# An antibody Fv against a DUF971 domain-containing protein

The target is a DUF971 domain-containing protein from a Chloroflexota bacterium.

Target sequence (residues cited without a prefix): MMQITWEGGHVSSYRGEQLRWACPCAECRGEAGAPGRLSRVRNLPDEELRIQDVTLVGQYALQIRFDSGHATGLYSFSYLRSLDRADRPG

Starting Fv (H: for heavy and L: for light, each numbered sequentially): VH: QVQLVQSGAEVKKPGSSVKVSCKASGGTLSDLGISWVRQAPGQGLEWMGRIDLYYGTTNYAQKFQGRVTITADKSTSTAYMELSSLRSEDTAVYYCARIGPTVKMPKGINLEAVWGQGTAVTVSS VL: DIQMTQSPSSLSASVGDRVTITCRASQSISDGLSWYQQKPGKAPKLLIYAADNLESGVPSRFSGSGSGTDFTLTITSLQPEDFATYYCQQGRSLPSTFGQGTKVEIK

Predicted structure:
């Protein structure tokens, strides 16, 4: 579970599985017309879904490491807002 | 590293308006938001309002509702605060700030707060 | 709107003293409280976020505590550079609000 409090007090909660399936890295979502790894699987082991660590990258994104060692996704704050907005009409 | 650079000091007459600019330097405005805070001489900090750059929505403190307008132009990386119907008690230093989100779980992470240098506005006859 | 009341309004203390400043919210803000330090002629500087988390680069003599309505900023060994005014701010609900400030004077 990752929780973010935005300026203004709104709290977003993200499950590890949500973040893993939404990983924005080139391997996971694909690039240059090639399908991504996650488009070719239906299930992931629990270790790929558990958040191990979160670190700030620059002043714009979070790097999320999963127990599997996957850590190539950089989740911008605007990308994270887009994931939360889909579930929370504004 | 992002810096917020504000427009210069202004002297205004009662009843007029002031528009203060806040430009991001060394980067662009994020989709997070820009807040405006003022401080009258010898007084405390007073939150005026903010703009959410992702949604484009604004929120104002009730004291300023109807007199304050906060806008932003992402193409120039500049936010603006306009205060109308100025009175002598509006004499203050006006700050813009990016006060970023906080991650509490799984560990504490804070986007570094960035404040503009302040813009002195003097309202006198 | 959520009112933030700081106490005391001012204090005088000696170098090395333990200083405590309190902030009370008119309603629960969970942990949505920040502490700022401001020196004359300067923009505020963030010290503590989310009630008890120290901002990067802030000396460890500063600490925050509390949740809900009652919050405390503590300086465990006051230094000459800590002469400043301190503000709490709630960010749990819009409009955001500041406490009135606490001026800390070094004897």
């Amino acid at each position: 579970m990752m929780q973010i409090t935005w300026e203004g007090g709104h709290v977003s909660s993200y499950r590890g599985e949500q973040l893993r399936w939404a990983c924005p890295c080139a391997e996971c979502r694909g690039e240059a017309g090639a399908p991504g790894r996650l488009s070719r699987v239906r299930n992931l082991p629990d270790e790929e879904l558990r958040i191990q660590d979160v670190t700030l990258v620059g002043q714009y994104a979070l790097q999320i490491r999963f127990d599997s060692g996957h850590a190539t996704g950089l989740y911008s704050f605007s990308y994270l807002r887009s994931l939360d907005r889909a579930d929370r009409p504004g | 590293q992002v810096q917020l650079v504000q427009s210069g000091a202004e002297v205004k007459k009662p009843g007029s308006s002031v528009k203060v600019s806040c430009k991001a330097s060394g980067g662009t405005l994020s989709d997070l938001g820009i807040s405006w805070v003022r401080q009258a001489p010898g007084q405390g900090l007073e939150w005026m309002g903010r703009i959410d750059l992702y949604y484009g929505t604004t929120n104002y403190a009730q004291k300023f509702q109807g007199r304050v307008t906060i806008t932003a132009d992402k193409s120039t990386s500049t936010a603006y605060m306009e205060l109308s119907s100025l009175r002598s008690e509006d004499t203050a230093v006006y700050y813009c700030a990016r006060i970023g989100p906080t991650v509490k779980m799984p560990k504490g992470i804070n986007l570094e707060a960035v404040w503009g240098q302040g813009t002195a506005v003097t309202v006198s006859s | 709107d959520i009112q933030m009341t700081q106490s005391p309004s001012s204090l005088s203390a000696s170098v090395g003293d333990r200083v405590t400043i309190t902030c009370r919210a008119s309603q629960s803000i969970s942990d949505g409280l920040s502490w700022y330090q401001q020196k004359p002629g300067k923009a505020p500087k963030l010290l503590i976020y989310a009630a008890d988390n120290l901002e990067s680069g802030v000396p460890s003599r500063f600490s925050g505590s509390g949740s809900g309505t009652d919050f405390t900023l503590t300086i465990t060994s006051l230094q000459p550079e800590d002469f400043a005014t301190y503000y709490c701010q709630q960010g749990r609900s819009l409009p955001s609000t500041f406490g009135q400030g606490t001026k800390v004077e070094i004897k």

All structures and binding outcomes here are computed, and none has been checked by experiment.

## The helix around Arg81 and the heavy-chain loops

The first mutant swaps H:Ser30 to Gly, H:Tyr54 to Phe and H:Ile99 to Leu, and is predicted to improve binding. In CDR-H2, H:Phe54 gives up the tyrosine's hydrogen bond to Arg85 but still lies against Ser78, Arg81 and Ser82, so the ring seems to matter more than the hydroxyl. In CDR-H3, H:Leu99 rests against Glu7 and hydrogen-bonds to it through its own backbone, where isoleucine only grazed it. H:30 makes no lasting contact either way. The credit cannot be divided, and all three swaps carry forward.

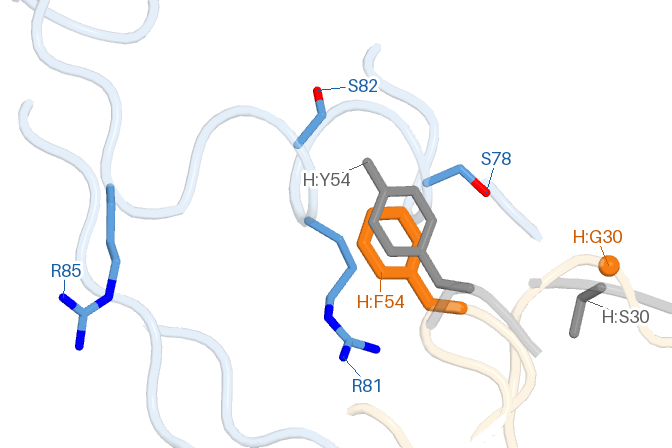
H:Tyr54 to Phe and H:Ser30 to Gly, shown with Ser78, Arg81, Ser82 and Arg85, with old side chains gray, new ones orange and target residues blue. In every panel, a dashed line is a polar contact in that particular model; a bond that most other predictions lack is treated as absent in the text.

Swapping H:Asp52 to Phe and H:Val103 to Ile brings a large predicted loss against the best design so far. The complex can no longer be modelled with confidence, so only the old contacts offer clues. H:Asp52 formed a salt bridge with Arg81, which phenylalanine cannot do, and H:Val103 sat against Leu62, where a larger side chain may not fit. Both swaps are dropped.

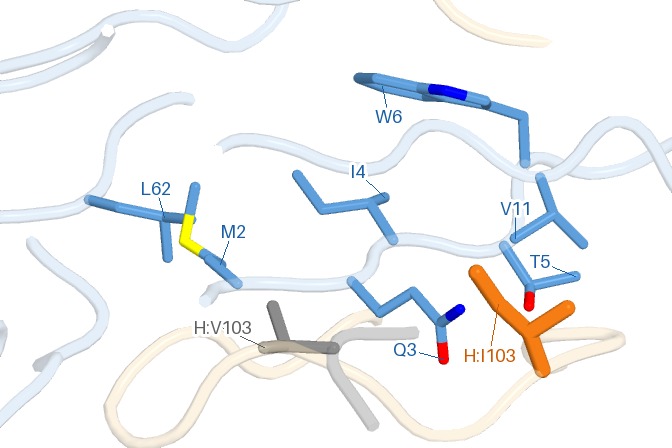
H:Val103 to Ile, laid onto the earlier design's pose, near Met2, Ile4, Trp6 and Leu62.

With H:Asn110 to Ile and H:Glu112 to Thr, predicted affinity increases. The asparagine only brushed Leu56, whereas isoleucine lies along Val54, Thr55 and Leu56 on a target strand. The glutamate had no stable partner in the preceding design, and threonine reaches Leu56 and Phe77. This largely hydrophobic surface probably suits compact, branched side chains better than an amide or a charge.

Nearby, H:Pro101 gains Ile4, H:Leu32 gains Phe77 and H:Tyr55 hydrogen-bonds to Asp87, while H:Met105 lets go of Gln3 and H:Pro106 of Met2. Both swaps join the best design so far.

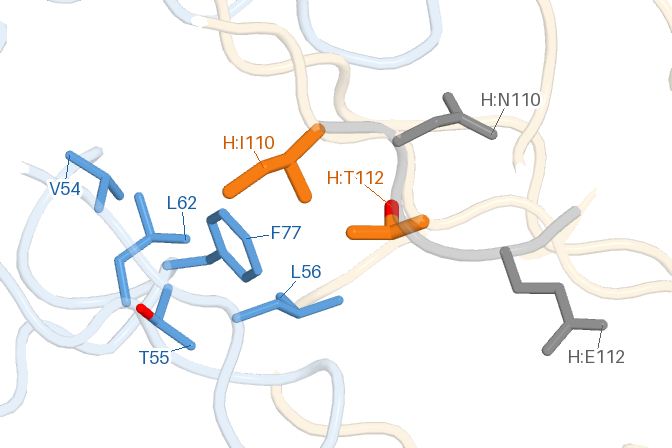
H:Asn110 to Ile and H:Glu112 to Thr beside Val54, Thr55, Leu56 and Phe77.

Combining H:Leu32 to Val with H:Tyr55 to Phe is predicted to impair binding severely. The shorter valine in CDR-H1 loses Phe77. H:Tyr55 lay against Arg81 and the stretch from Asp87 to Pro89, hydrogen-bonding to both the side chain and backbone of Asp87, and phenylalanine keeps none of this. Its hydroxyl may help seat CDR-H2, though the valine could equally be responsible. New bonds from H:Trp47 and H:Arg50 to Glu7 do not compensate, and neither swap stays.

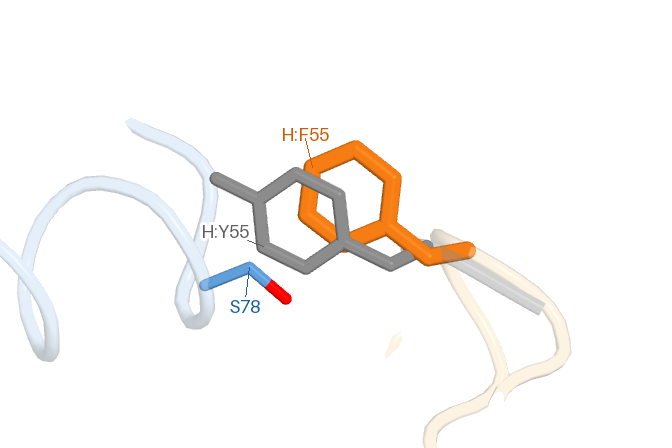
H:Tyr55 to Phe, with the old binder laid onto the new pose and Ser78 drawn.

Predicted affinity is also far lower with H:Asp31 to Glu, H:Tyr55 to Met and L:Leu94 to Glu. H:31 trades its hydrogen bond to Ser78 for a contact with Tyr60, suggesting that the binder has shifted. Methionine retains none of the tyrosine's contacts, and the glutamate in CDR-L3 loses leucine's contact with Gly8, perhaps repelled by neighbouring Glu7. All three swaps are discarded.

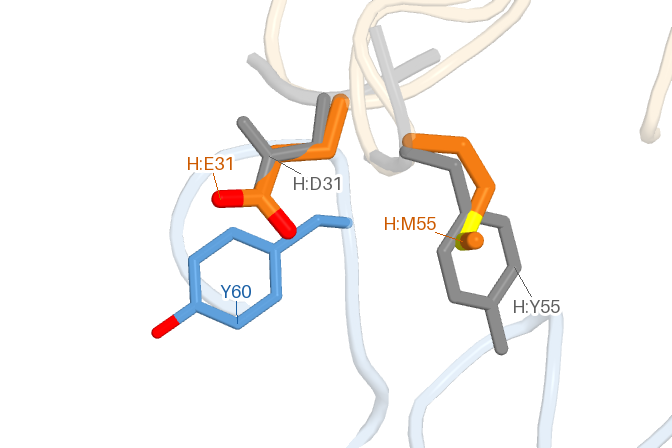
H:Tyr55 to Met and H:Asp31 to Glu, with the old binder laid onto the new pose and Tyr60 drawn.

## CDR-H3 along the N-terminal strand

The mutant with H:Thr102 to Val and H:Met105 to Phe is predicted to boost binding. H:102 pairs with Thr5 backbone to backbone, a bond that valine preserves with much the same shape as threonine. H:Phe105 keeps methionine's contacts with Met2 and Val54 and extends to Asp53. A broad, rigid ring plausibly covers this patch better than a flexible chain, although neither swap is tested alone. H:Leu32 also picks up Trp6, and this becomes the best design so far.

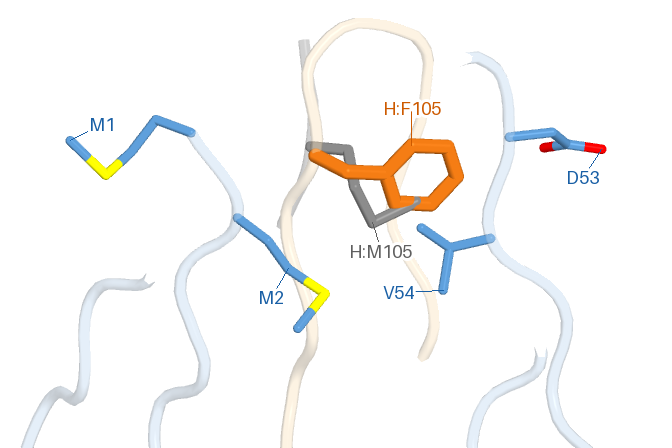
H:Met105 to Phe among Met1, Met2, Asp53 and Val54.

Swapping H:Leu99 to Tyr and H:Val102 to Met is predicted to diminish binding. Locally both look helpful: tyrosine presses against Glu7, which leucine by now only skims, and methionine adds side-chain contact with Thr5 while keeping the backbone bond. However, H:Thr28 loses Tyr60, H:Leu32 loses Trp6 and H:Thr112 loses Phe77. Extra bulk, perhaps at H:99, may ease the binder away from these aromatics. The pair is set aside.

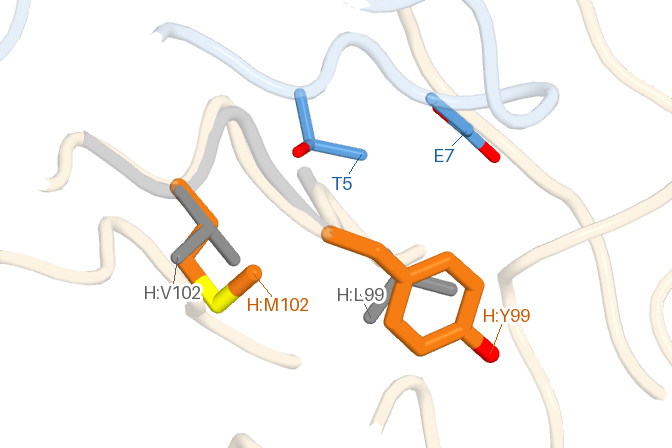
H:Val102 to Met and H:Leu99 to Tyr next to Thr5 and Glu7.

## The Glu7 to Gly9 turn and the interface rim

H:Gly56 to Asp with L:Leu94 to Phe leaves predicted affinity about the same. The CDR-H2 position has no lasting target contact with either residue. L:Phe94 touches Glu7 as well as Gly8, and the backbone bonds from CDR-L3 to the turn rearrange, without evident benefit. Neither swap is kept.

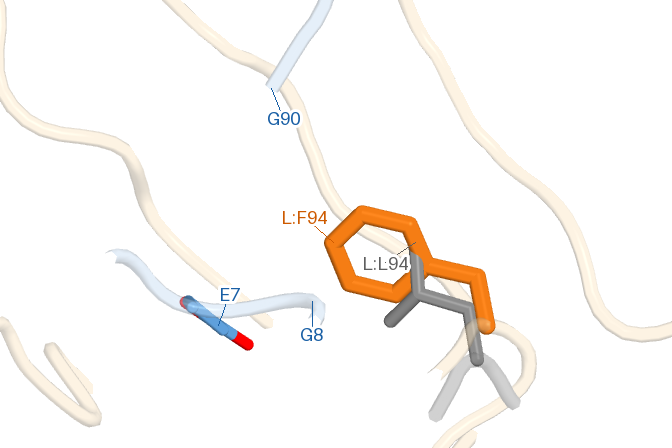
L:Leu94 to Phe with Glu7, Gly8 and Gly90.

Pairing H:Pro106 to Lys with L:Leu94 to Phe gives no clear predicted gain or loss. Proline grazed Met1, and lysine instead grazes Ile51 and Gln52, which H:Phe105 now also reaches. L:Phe94 again adds Glu7, but H:Leu32 loses Trp6 and L:Arg92 loses its hydrogen bond to Gly9. The changes may offset one another, and the best design so far stands.

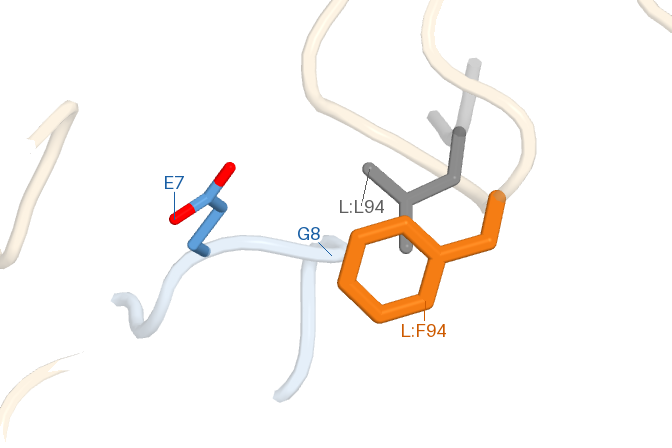
L:Leu94 to Phe against Glu7 and Gly8.

Predicted binding stays level when H:Pro106 to Lys and L:Leu94 to Phe are joined by L:Gly32 to Leu. Lysine now hydrogen-bonds to the Gln52 backbone, and the leucine in CDR-L1 reaches Gly9, where glycine had no firm contact. The Trp6 contact and the L:Arg92 bond are again lost, and these swaps are not adopted.

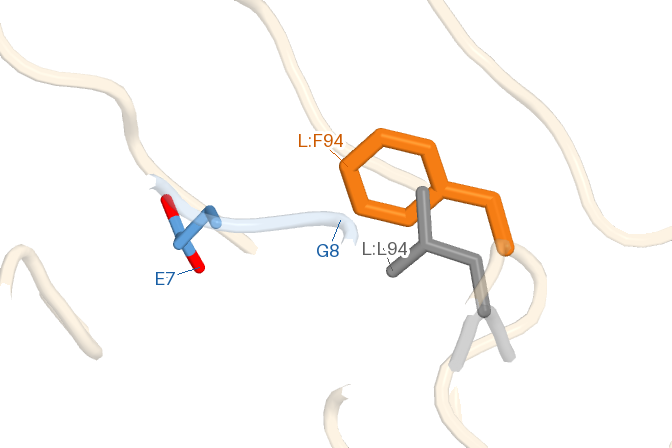
L:Leu94 to Phe beside Glu7 and Gly8.

L:Glu55 to Gln with L:Leu94 to Phe makes little difference to predicted affinity. L:55, in CDR-L2, does not engage the target whether charged or neutral, and the phenylalanine covers Glu7 and Gly8 as before. Both are left behind.

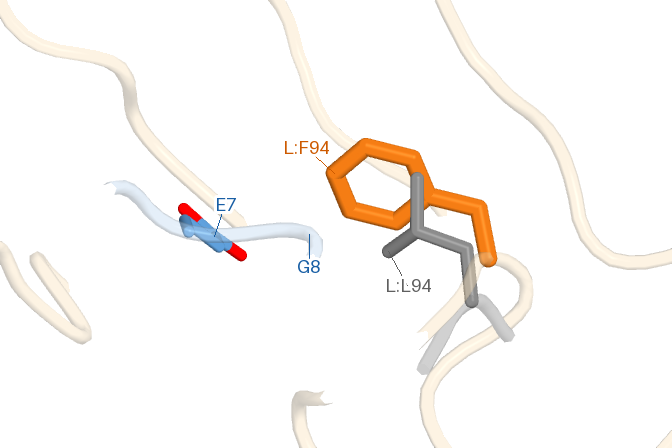
L:Leu94 to Phe at the turn containing Glu7 and Gly8.

The combination of L:Gly32 to Leu and L:Leu94 to Phe is predicted to bind about as well as the best design so far, and does not replace it. L:Leu32 meets Thr5 this time, and L:Phe94 extends to Gly90. The leucine's changing partner suggests an open surface with no defined pocket.

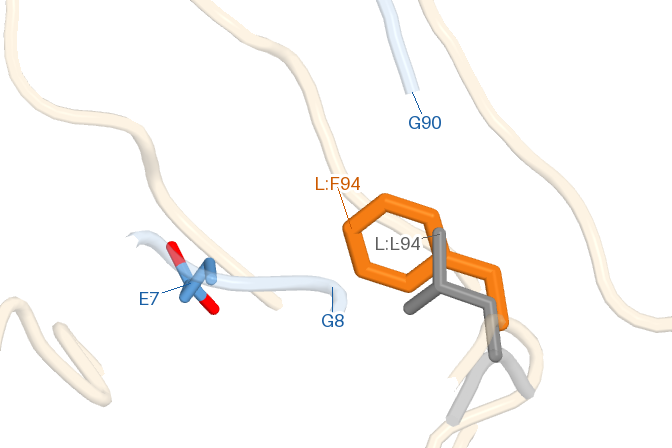
L:Leu94 to Phe near Glu7, Gly8 and Gly90.

With H:Gly56 to Asp and L:Gly32 to Leu, predicted affinity again holds steady. The aspartate finds no partner, and the leucine rests on Thr5. H:Arg50 gains a salt bridge to Glu7, while L:Gly91 takes over from L:Arg92 in bonding to Gly9. Neither swap carries forward.

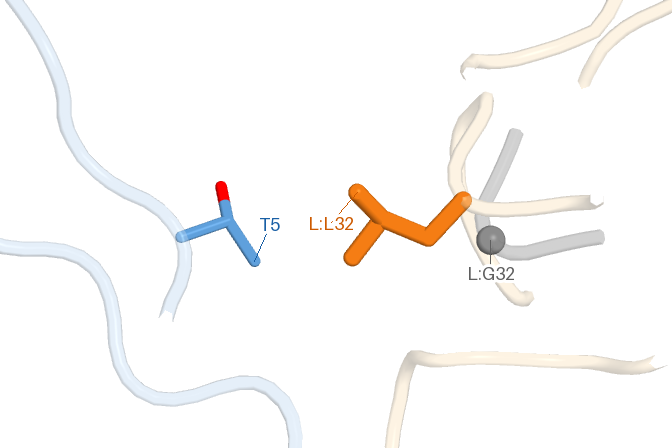
L:Gly32 to Leu beside Thr5.

Swapping L:Ser30 to Gly and L:Leu94 to Phe is essentially neutral for predicted binding, and both are passed over. L:30 has no stable contact before or after. Phenylalanine once more adds Glu7 to no clear effect, perhaps because a glycine-rich turn offers a ring little to bury itself against.

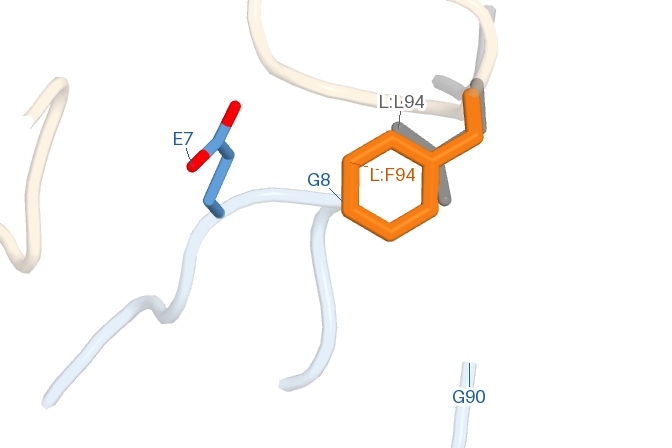
L:Leu94 to Phe alongside Glu7, Gly8 and Gly90.

## CDR-H3 and its neighbouring loops

A mutant carrying H:Val102 to Tyr, H:Leu111 to Ile and L:Arg92 to Ser shows no real change in predicted affinity. Tyrosine keeps the backbone bond to Thr5 and leans on that residue, so H:102 appears to have room for bulk. That makes H:Tyr99 the likelier cause of the earlier loss with H:Met102. H:111 only skims Leu56 in either form, and serine loses arginine's bond to Gly9 as L:Gly91 gains one to Gly8. None of the three is retained.

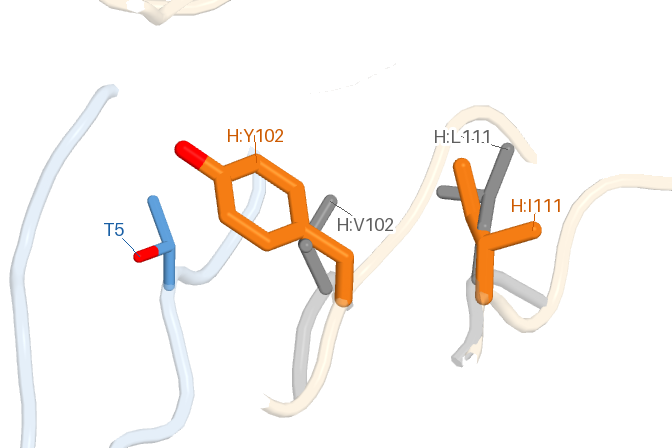
H:Val102 to Tyr and H:Leu111 to Ile, with Thr5 drawn.

H:Gly56 to Asp, H:Ile109 to Ser and L:Ser30 to Gly together leave predicted binding much as it was. None of these positions holds the target before or after. H:Ile109 lay along Val54 to Leu56 in the starting design, but H:Ile110 now occupies that surface, which probably explains the tolerance for serine. The best design so far is unchanged.

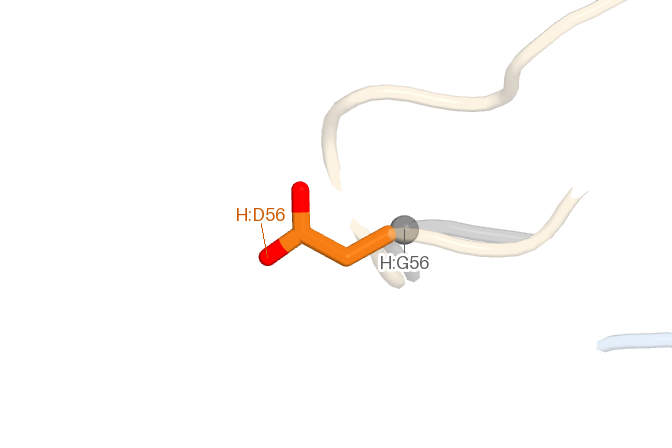
H:Gly56 to Asp, with no target residue close enough to be drawn.

Predicted affinity decreases sharply with H:Gly33 to Lys and H:Lys104 to His, and no reliable binding arrangement emerges. H:Gly33 sat just within reach of Glu7, where a long side chain may clash despite its complementary charge. H:Lys104 bonded to Gln3 through its backbone, which histidine could in principle also do. Crowding at H:33 is therefore plausible but unproven, and both swaps are dropped.

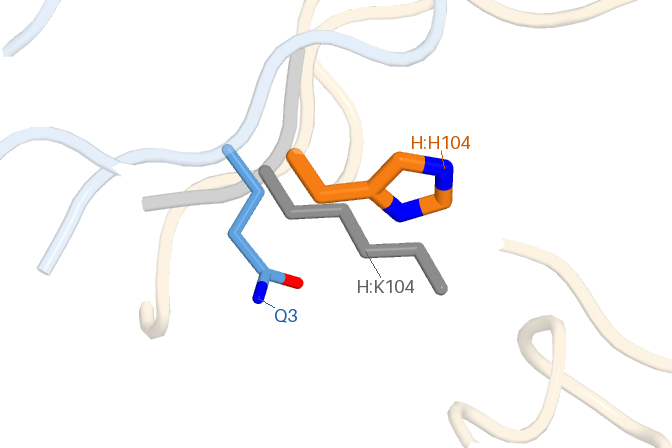
H:Lys104 to His next to Gln3.

Swapping H:Arg98 to Asn, H:Gly100 to Pro and L:Leu94 to Val produces a large predicted loss. The shorter asparagine loses arginine's hydrogen bond to the Gln59 backbone, and valine only grazes Gly8. H:100 has no firm contact either way, but proline restricts the backbone and may reshape CDR-H3. Consistent with that, H:Val103 and H:Thr112 both lose Phe77, and H:Leu32 loses Trp6. These swaps are not kept.

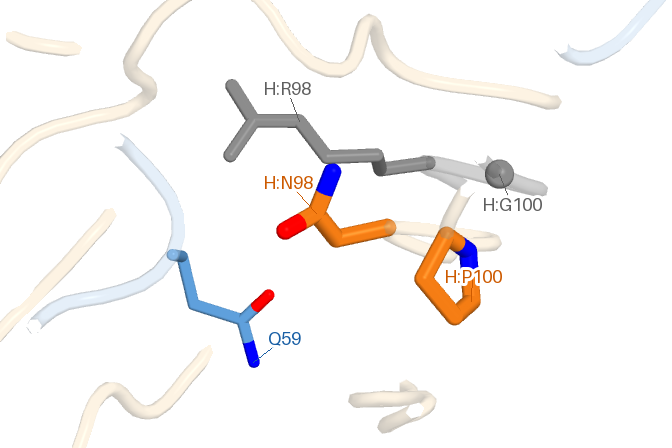
H:Arg98 to Asn and H:Gly100 to Pro near Gln59.

## The complex as a whole

The best design overall carries H:Ser30 to Gly, H:Tyr54 to Phe, H:Ile99 to Leu, H:Thr102 to Val, H:Met105 to Phe, H:Asn110 to Ile and H:Glu112 to Thr, with the light chain unchanged. Its interface is modelled with confidence, and its predicted affinity is far higher than that of the starting Fv.

Final sequence: VH: QVQLVQSGAEVKKPGSSVKVSCKASGGTLGDLGISWVRQAPGQGLEWMGRIDLFYGTTNYAQKFQGRVTITADKSTSTAYMELSSLRSEDTAVYYCARLGPVVKFPKGIILTAVWGQGTAVTVSS VL: DIQMTQSPSSLSASVGDRVTITCRASQSISDGLSWYQQKPGKAPKLLIYAADNLESGVPSRFSGSGSGTDFTLTITSLQPEDFATYYCQQGRSLPSTFGQGTKVEIK

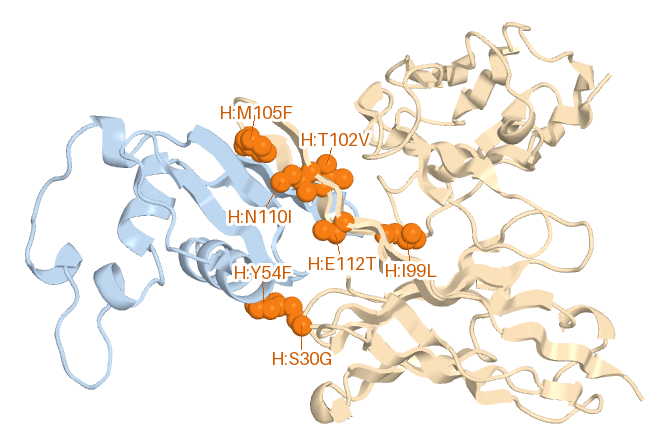
The final complex, with the target pale blue, the binder pale orange and side chains that differ from the start as orange spheres.

The predictions favor a CDR-H3 that pairs its backbone with Gln3 and Thr5, through H:104 and H:102, and covers the adjoining hydrophobic surface. That means an aromatic ring at H:105 over Met2 and Val54, and compact, branched residues at H:110 and H:112 around Leu56. H:Leu32, H:Pro101 and H:Val103 complete the cover over Ile4, Trp6, Leu62 and Phe77.

At the helix, they favor rings at H:54 and H:55, retaining tyrosine at the latter, with H:Asp52 opposite Arg81 and H:Asp31 against Ser78. H:Ser35 and H:Arg50 meet Glu7, and the long H:Arg98 reaches the Gln59 backbone.

The changes to avoid, all inferred from combined swaps, are removing those polar anchors at H:52, H:55 or H:98, shortening H:Leu32, adding bulk at H:33 or H:99, and putting proline at H:100. At L:94, leucine and phenylalanine serve about equally, while glutamate and valine appear only in mutants with large predicted losses. Extra light-chain contacts at the rim bring no clear predicted gain.